The starting design is a 116-residue nanobody (VHH) that sits against strands and loops of a CHC2 zinc finger domain-containing protein from an unclassified Faecalibacterium.

Target sequence: MSLYQKIKSAITVRQVGEMYGMEPDRHGMVCCPFHSDSDPSMKLNDTYYYCFGCGANGDAIDLTAKLFDLNPRQAAEKLASDFGLDPDKPPANAIALPPPSAA

Starting nanobody: QVQLQESGGGLVQPGGSLRLSCAASGDISYIYLEGWYRQSPGKQRELVATIDDDGFTYHVYSVKGRFTISRENAKNAWYLQMNSLKPEDTGVYYCHALDEDLTQSWGQGTQVTVSS

Folding the sequences together gives this model.
């Protein structure tokens, strides 16, 4: 199983947003970091995100890559490090580490 | 890849109503997001409304209260009910899908013309 597949099975896009300082509401809505908007316009779902204001979209790796200006391999390695995943071992029972809520 | 076909466009008077339909066919994978976009002459294509796989709907401000997106999963179809139409709503309306592979699919467009 590739590092990309391990990340997709272990980490939700909502969890990525929470890890990196986004504060999604109960529906997953958050202010988009990629365009200027005072209203929440981006939805963070389990396997994808979509911004209704600017059209930015992707999976957990795409979100991380865009947030930190990384290529996909760098983004995957960052996620594995930040979420405590072992990139060299197959997941036995993959569990994403929940980030602490700021509120 | 999913294939999309719009129907229901036409000419209507201001204040009138139309219902657009989008039928999905072909290699129908799991669809994350279904939507409607429009393009007026001389302008860029813009979002009108979406419905996602959780059933969450989003409508742009200019159409809130007048347009309603809905979905009929048994028919692989989604709809845009357009009420209280204005001349500013004139344009080509495109249905749109984002699938689980993050591939976007577009219909060919249906003309909506609102004129007196």
């Amino acid at each position: 199983m590739s590092l990309y597949q391990k990340i997709k099975s272990a980490i939700t896009v909502r969890q990525v947003g929470e890890m990196y300082g986004m504060e999604p509401d109960r529906h997953g809505m958050v202010c988009c970091p990629f365009h200027s908007d005072s209203d929440p316009s981006m939805k963070l779902n389990d396997t994808y995100y979509y911004c209704f204001g600017c059209g930015a979209n992707g999976d957990a790796i795409d979100l991380t890559a865009k947030l930190f200006d990384l290529n996909p391999r760098q983004a995957a390695e960052k996620l594995a490090s930040d979420f405590g995943l072992d990139p060299d071992k197959p997941p036995a029972n993959a569990i994403a580490l929940p980030p602490p809520s700021a509120a | 890849q999913v294939q999309l076909q719009e129907s229901g466009g036409g000419l209507v008077q201001p204040g009138g109503s139309l219902r657009l339909s989008c039928a999905a066919s072909g290699d129908i994978s799991y669809i994350y997001l279904e939507g409607w976009y429009r393009q007026s002459p001389g302008k860029q294509r813009e979002l009108v409304a979406t419905i996602d796989d959780d059933g969450f709907t989003y409508h742009v401000y200019s159409v809130k209260g007048r347009f309603t997106i809905s979905r009929e999963n048994a028919k692989n179809a989604w709809y845009l009910q357009m009420n209280s139409l204005k001349p500013e709503d004139t344009g080509v309306y495109y249905c749109h899908a984002l699938d689980e592979d993050l591939t976007q699919s577009w219909g060919q467009g249906t003309q909506v013309t609102v004129s007196s």

Numbering runs sequentially along each chain, without an antibody scheme. All structures and effects on binding are computed, not measured.

In the binder's CDR1, Y32 meets target T47 and Y48, and L33 rests on target Y50. CDR2 covers target H27, M29, K43, Y48 and F52, while CDR3 reaches target Y50 and G58. From the framework, Y37 hydrogen-bonds to target Y50 and L47 lies against target F52. Each design makes replacements in the parent sequence, meaning the best binder so far.

## Design 1

The replacements are Y to W at position 32, L to G at 33 and Y to L at 58. Binder Y32 hydrogen-bonds to target T47 and Y48, L33 touches target Y50, and Y58 touches target F52. With these changes, binding is expected to fall sharply relative to the parent sequence. No reliable pose emerges; glycine may leave a hollow over target Y50, but the effects cannot be separated.

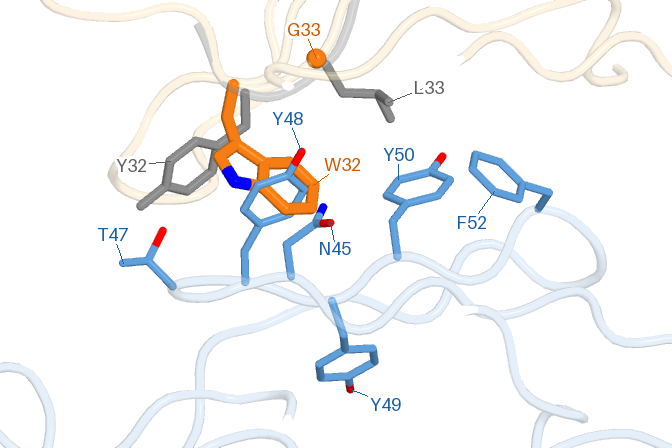
Y to W at 32 and L to G at 33, overlaid on the parent pose near target T47, Y48 and Y50, with old side chains gray, new ones orange and target residues blue. Here and below, any dashes link polar atoms that lie close in one sampled model; the description keeps to bonds found in a majority of the models.

## Design 2

Y to W at position 32 now comes with L to I at 33 and T to G at 50, where threonine touches target F52. Together they leave predicted binding about where it was, and the parent stays. W32 loses the hydrogen bond to target T47 and G50 only grazes target F52, but I33 spans target Y48, Y50 and F52. Gains and losses plausibly cancel.

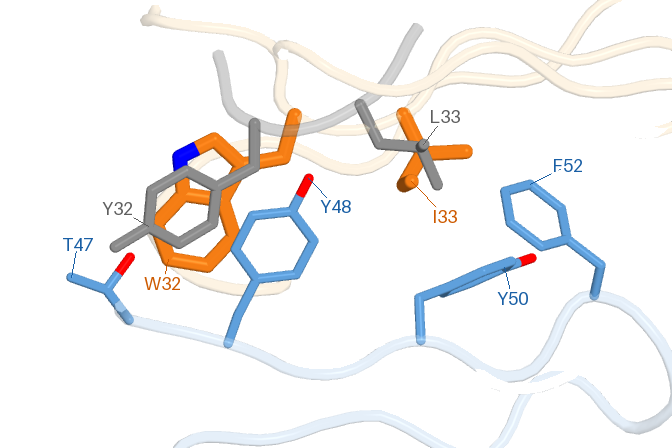
Y to W at 32 and L to I at 33, with target T47, Y48, Y50 and F52.

## Design 3

D to A at position 52 replaces a CDR2 residue that forms a salt bridge with target K43. Interaction is predicted to be favoured, and this becomes the parent sequence. A52 rests against K43, binder L33 gains contact with target Y48, and binder D53 gains a hydrogen bond to target N45. Since binder D54 already pairs with the lysine, another carboxylate may cost more to desolvate than it returns.

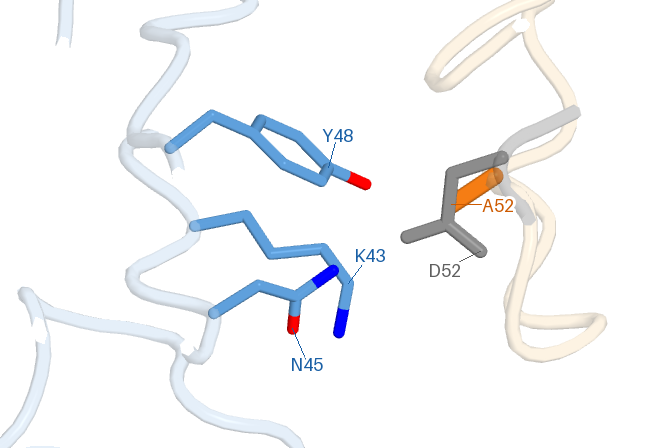
D to A at 52, with target K43, N45 and Y48.

## Design 4

Consider D to P at position 53, where the CDR2 aspartate hydrogen-bonds to target N45 and Y48. Predicted affinity is greatly lowered, and the binder has no dependable placement. Proline cannot make those side-chain bonds, and its ring may distort the loop.

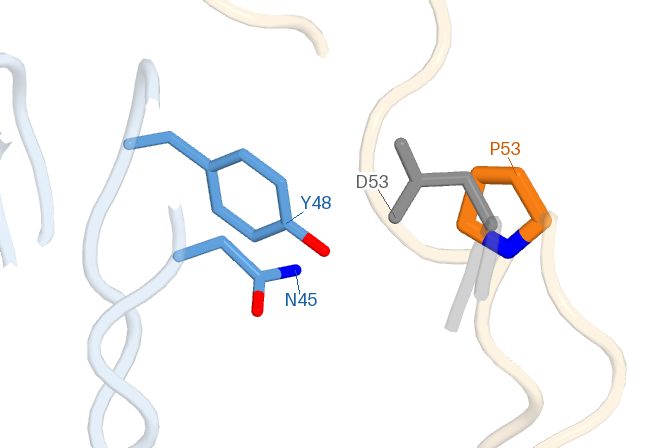
D to P at 53, overlaid on the parent pose beside target N45 and Y48.

## Design 5

This design combines D to Y at position 54, F to D at 56 and Q to I at 104. Binder D54 pairs with target K43, F56 covers target H27, M29, K43 and F52, and Q104 skims target Y50 and N57. Carrying all three, the binder is severely impaired in modelled binding. Its pose is uncertain, possibly because CDR2 gives up its existing salt bridge and aromatic cover together.

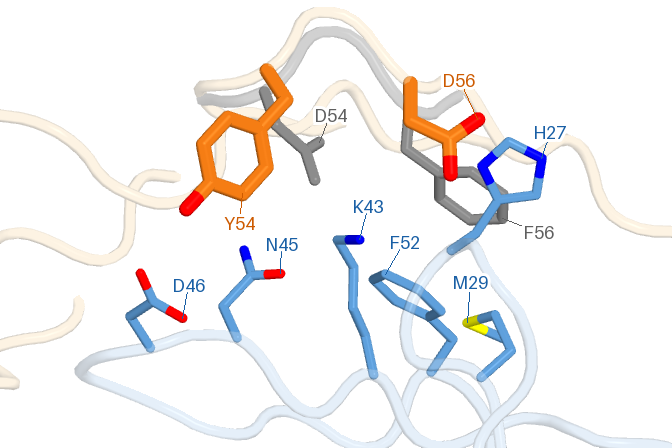
F to D at 56 and D to Y at 54, overlaid on the parent pose near target H27, M29, K43 and F52.

## Design 6

F to D at position 56 returns, with T to V at 50 and L to I at 98, whose old residues touch target F52 and Y50 respectively. Once these are made, binding is expected to decrease. V50 and I98 keep those contacts. D56 forms a salt bridge with target K43 but leaves target M29 and F52, and binder A52 parts from the lysine. A charge pair seems a poor trade for the ring's packing, though that replacement is not isolated.

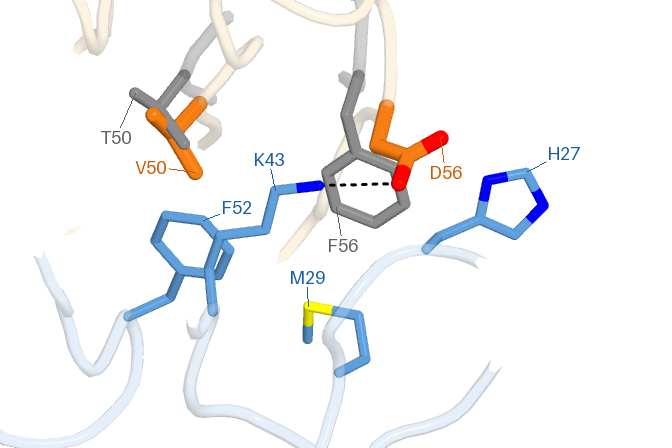
F to D at 56 and T to V at 50, with target H27, M29, K43 and F52.

## Design 7

The replacements are Y to D at position 32, T to V at 50 and L to S at 98, whose old residues collectively meet target T47, Y48, F52 and Y50. Placed in the parent sequence, they shift predicted binding very unfavourably. No clear pose results. Small polar residues at 32 and 98 probably cover the target's tyrosines poorly.

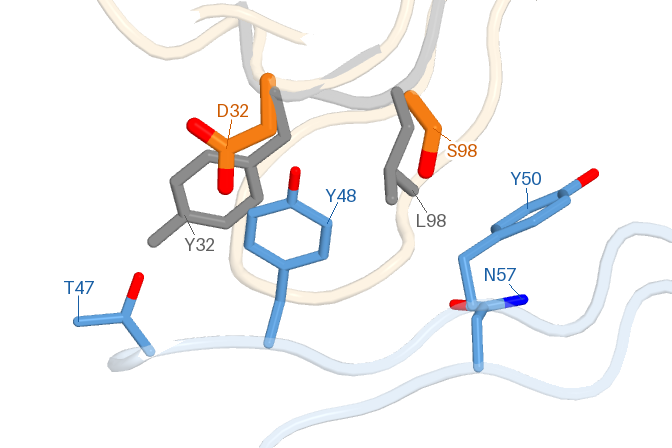
Y to D at 32 and L to S at 98, overlaid on the parent pose near target T47, Y48 and Y50.

## Design 8

Y to L at position 32 alone replaces the ring that lies on target Y48 and hydrogen-bonds to target T47. Under this variant, computed interaction is essentially unaffected, so the parent stays. Leucine loses the T47 bond but keeps the packing and backbone hydrogen bond with Y48, suggesting that the tyrosine hydroxyl is dispensable.

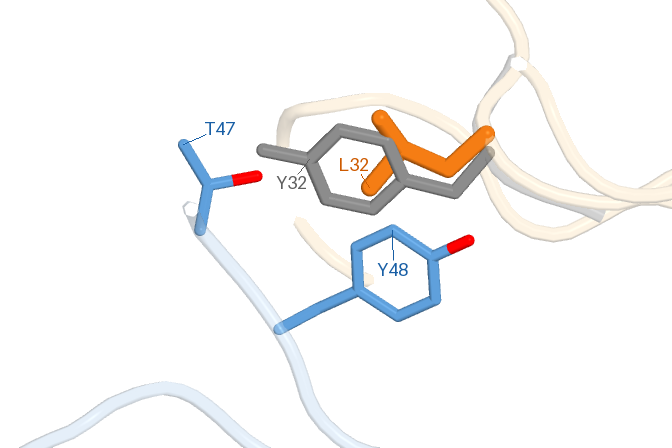
Y to L at 32, with target T47 and Y48.

## Design 9

Consider Y to R at position 32, A to S at 52 and D to N at 53. Binder Y32 meets target T47 and Y48, A52 meets target K43, and D53 bonds to target N45 and Y48. Predicted affinity is far lower, with no trustworthy pose. Adding positive charge and removing negative charge near a target lysine may contribute.

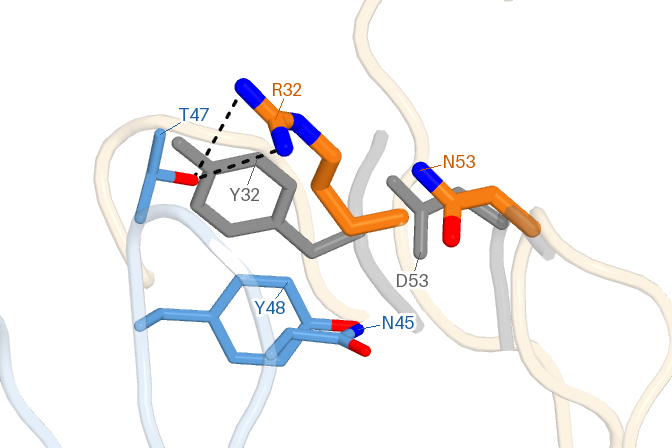
Y to R at 32 and D to N at 53, with target N45, T47 and Y48.

## Design 10

L to F at position 98 changes a CDR3 residue resting on target Y50. Carrying it, the binder is greatly improved in predicted binding and becomes the parent sequence. F98 reaches target Y48, Y50 and N57, and binder Q104 gains a hydrogen bond to Y50. The broad ring likely fits this aromatic surface more fully, outweighing the lost backbone bond between binder Y32 and target Y48.

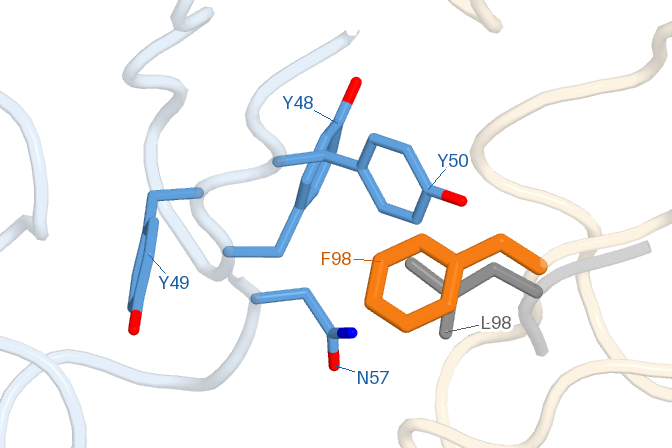
L to F at 98, with target Y48, Y50 and N57.

## Design 11

This design has Y to F at position 32, A to R at 52 and H to W at 96. Binder Y32 contacts target T47 and Y48, A52 contacts target K43, and H96 contacts target Y50. With these in place, binding is expected to drop steeply. The pose is unresolved; arginine could repel the lysine, or tryptophan could crowd target Y50.

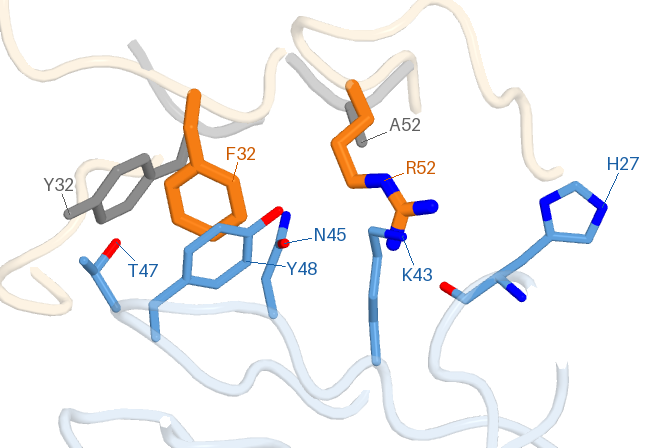
A to R at 52 and Y to F at 32, overlaid on the parent pose near target K43, T47 and Y48.

## Design 12

Y to I at position 32 joins Y to F at 58 and L to R at 102. Binder Y32 meets target T47 and Y48, Y58 lies on target M29 and F52, and L102 on target G58 and D59. The set shifts modelled binding very unfavourably. F58 keeps its partners, I32 loses the bond to target T47, and R102 loses target D59 instead of pairing with it. As leucine is tolerated at 32, arginine is a reasonable but unproven suspect.

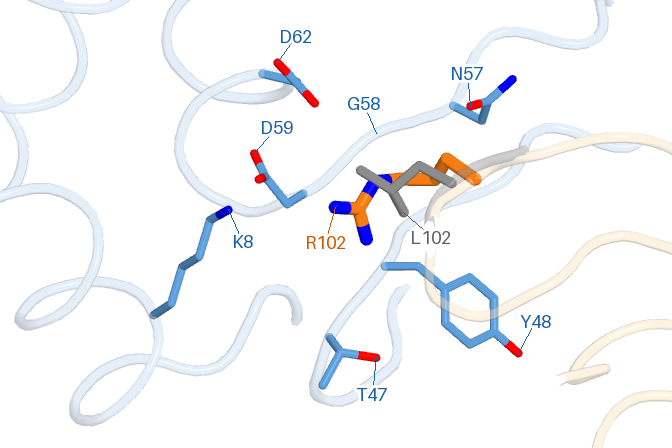
L to R at 102, with target N57, G58, D59 and D62.

## Design 13

F to Q at position 98 replaces the ring lying across target Y48, Y50 and N57. Interaction is predicted to be strongly disfavoured, and no convincing pose is found. A flexible polar amide presumably cannot supply the same flat hydrophobic face.

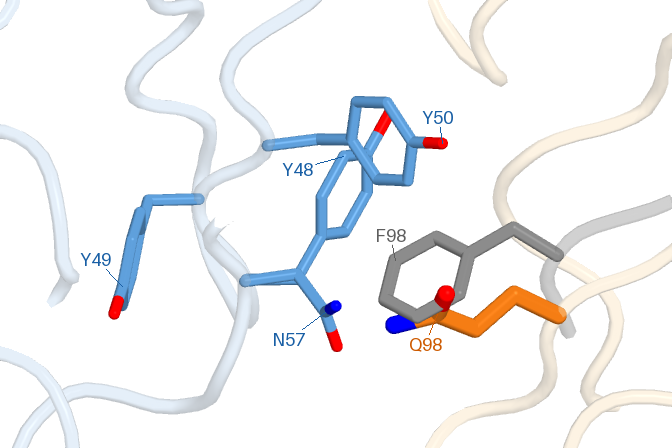
F to Q at 98, with target Y48, Y50 and N57.

## Design 14

Consider D to M at position 54, the salt-bridge partner of target K43. Computed affinity is greatly lowered, and the binder's placement becomes unreliable. With alanine already at binder position 52, this remaining charge pair probably anchors CDR2.

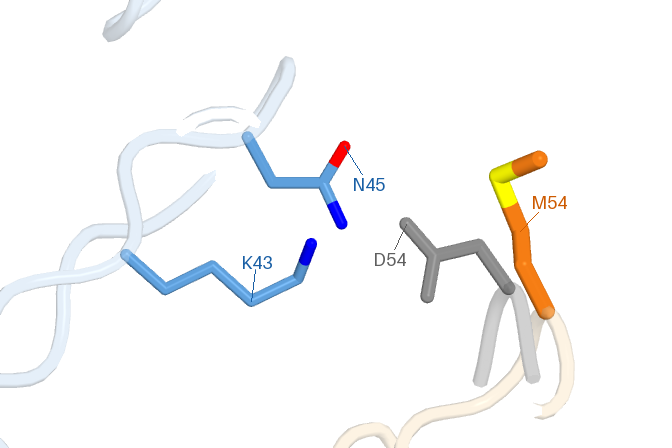
D to M at 54, overlaid on the parent pose beside target K43 and N45.

## Design 15

F to Y at position 98 adds a hydroxyl to the ring touching target Y48, Y50 and N57. Carrying it, the binder is impaired in predicted binding. Y98 keeps that packing and hydrogen-bonds to target N57 and the backbone of target G58, while binder D53 loses its bonds to target N45 and Y48. Accommodating the hydroxyl may shift the binder, or cost more in desolvation than the new bonds repay.

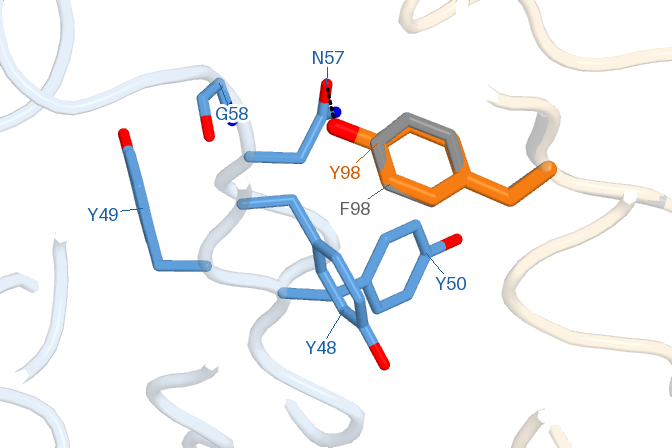
F to Y at 98, with target Y48, Y50, N57 and G58.

## Design 16

The replacements are D to W at position 54, Y to M at 58 and F to M at 98. Binder D54 pairs with target K43, Y58 touches target M29 and F52, and F98 covers target Y48, Y50 and N57. Once all are made, binding is expected to decrease greatly. No pose is secure, consistent with the single replacements that remove the charge at 54 or the ring at 98.

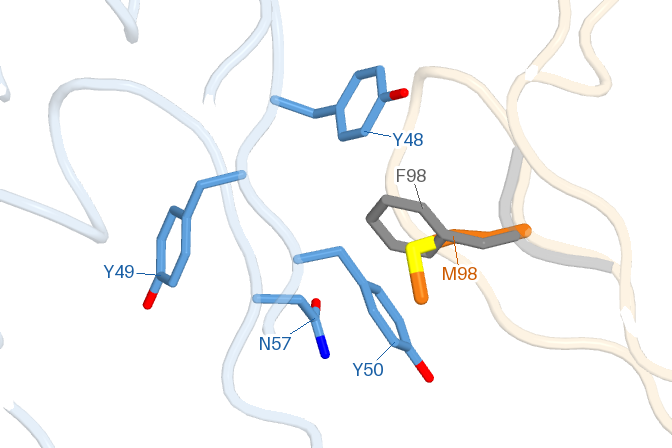
F to M at 98, overlaid on the parent pose near target Y48, Y50 and N57.

## Design 17

Y to N at position 58 changes the CDR2 residue lying on target M29 and F52. In the parent sequence, it shifts predicted binding very unfavourably. Asparagine scarcely reaches F52, and binder Y37 loses its hydrogen bond to target Y50. The ring likely both covers this hydrophobic patch and helps seat the framework.

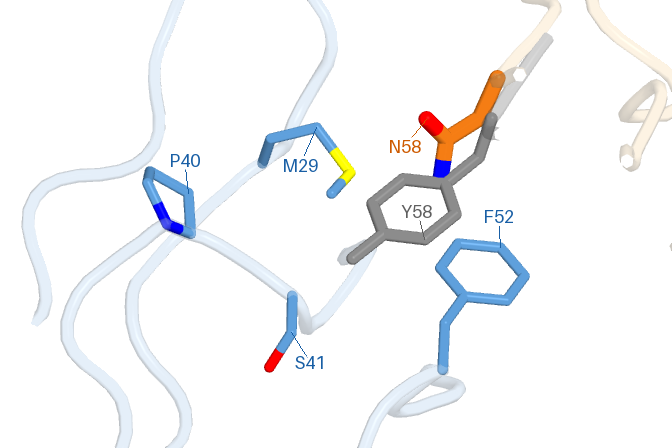
Y to N at 58, with target M29, S41 and F52.

## Design 18

Q to V at position 104 alters a CDR3 residue that touches and hydrogen-bonds to target Y50. Under this variant, modelled interaction is disfavoured. Valine only brushes target N57, apparently too short and nonpolar to stand in for glutamine, even though binder H96 now bonds to target Y50.

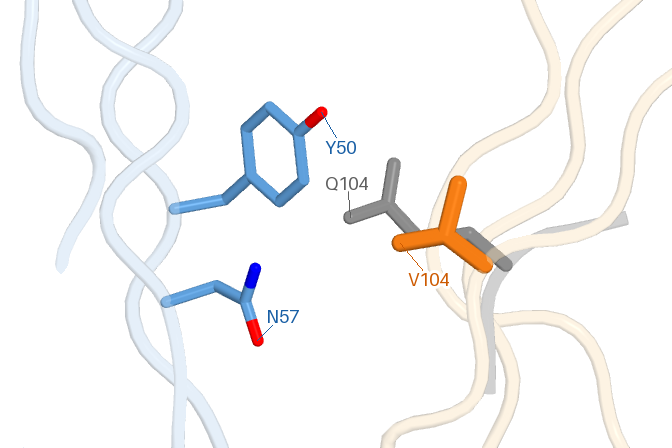
Q to V at 104, with target Y50 and N57.

## Design 19

Consider S to P at position 29, Y to L at 32 and F to Y at 56. Binder S29 has no persistent target contact, Y32 meets target T47 and Y48, and F56 covers target H27, M29 and K43. Predicted affinity is raised, and all three are kept. P29 still has no steady contact, Y56 keeps the same partners, and L32 retains target Y48, while the hydrogen bonds from binder positions 32 and 53 disappear. These contacts do not explain the gain. Proline might stiffen CDR1, but no replacement can be credited alone.

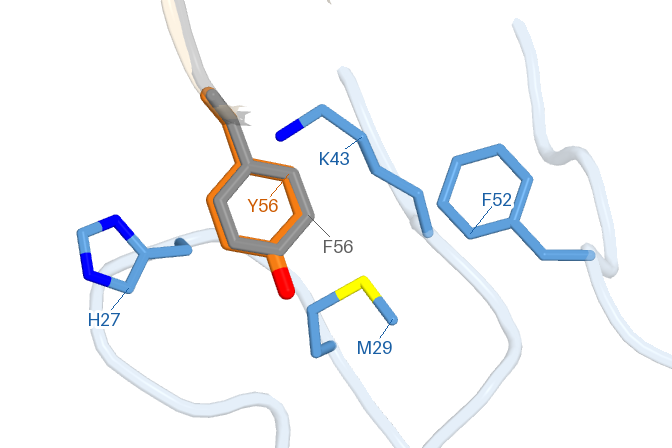
F to Y at 56, with target H27, M29, K43 and F52.

## What the target wants

Design 19 is the best overall, predicted to bind far better than the start. It carries S to P at position 29, Y to L at 32, D to A at 52, F to Y at 56 and L to F at 98.

Final nanobody: QVQLQESGGGLVQPGGSLRLSCAASGDIPYILLEGWYRQSPGKQRELVATIADDGYTYHVYSVKGRFTISRENAKNAWYLQMNSLKPEDTGVYYCHAFDEDLTQSWGQGTQVTVSS

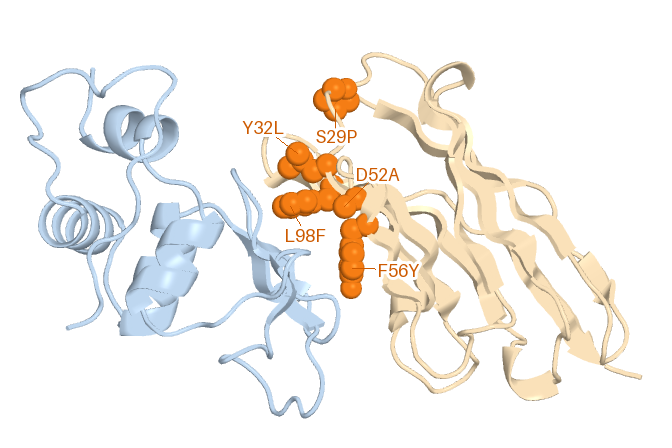
The final complex, with the target pale blue, the binder pale orange and side chains that differ from the start as orange spheres.

The predictions favour hydrophobic cover over target Y48, Y50 and F52. Phenylalanine is the best residue tried at binder position 98, and aromatic rings appear preferred at 56 and 58, around target M29. Binder L33, L47, T50, H96 and L102 complete the packing, though none is tested alone, and position 32 accepts leucine as well as tyrosine. Among polar contacts, the predictions favour aspartate at 54 facing target K43, with a small neutral residue at 52, and glutamine at 104 joining binder Y37 in bonding to target Y50.

They argue against polar amides in place of the rings at 58 and 98, a hydroxyl on the ring at 98, proline at 53, valine at 104 and loss of the charge at 54. Aspartate at 56 and arginine at 32, 52 or 102 also look unfavourable, but are seen only in combinations. Overall, well-fitted packing around a well-placed salt bridge is predicted to serve this target better than extra hydrogen bonds.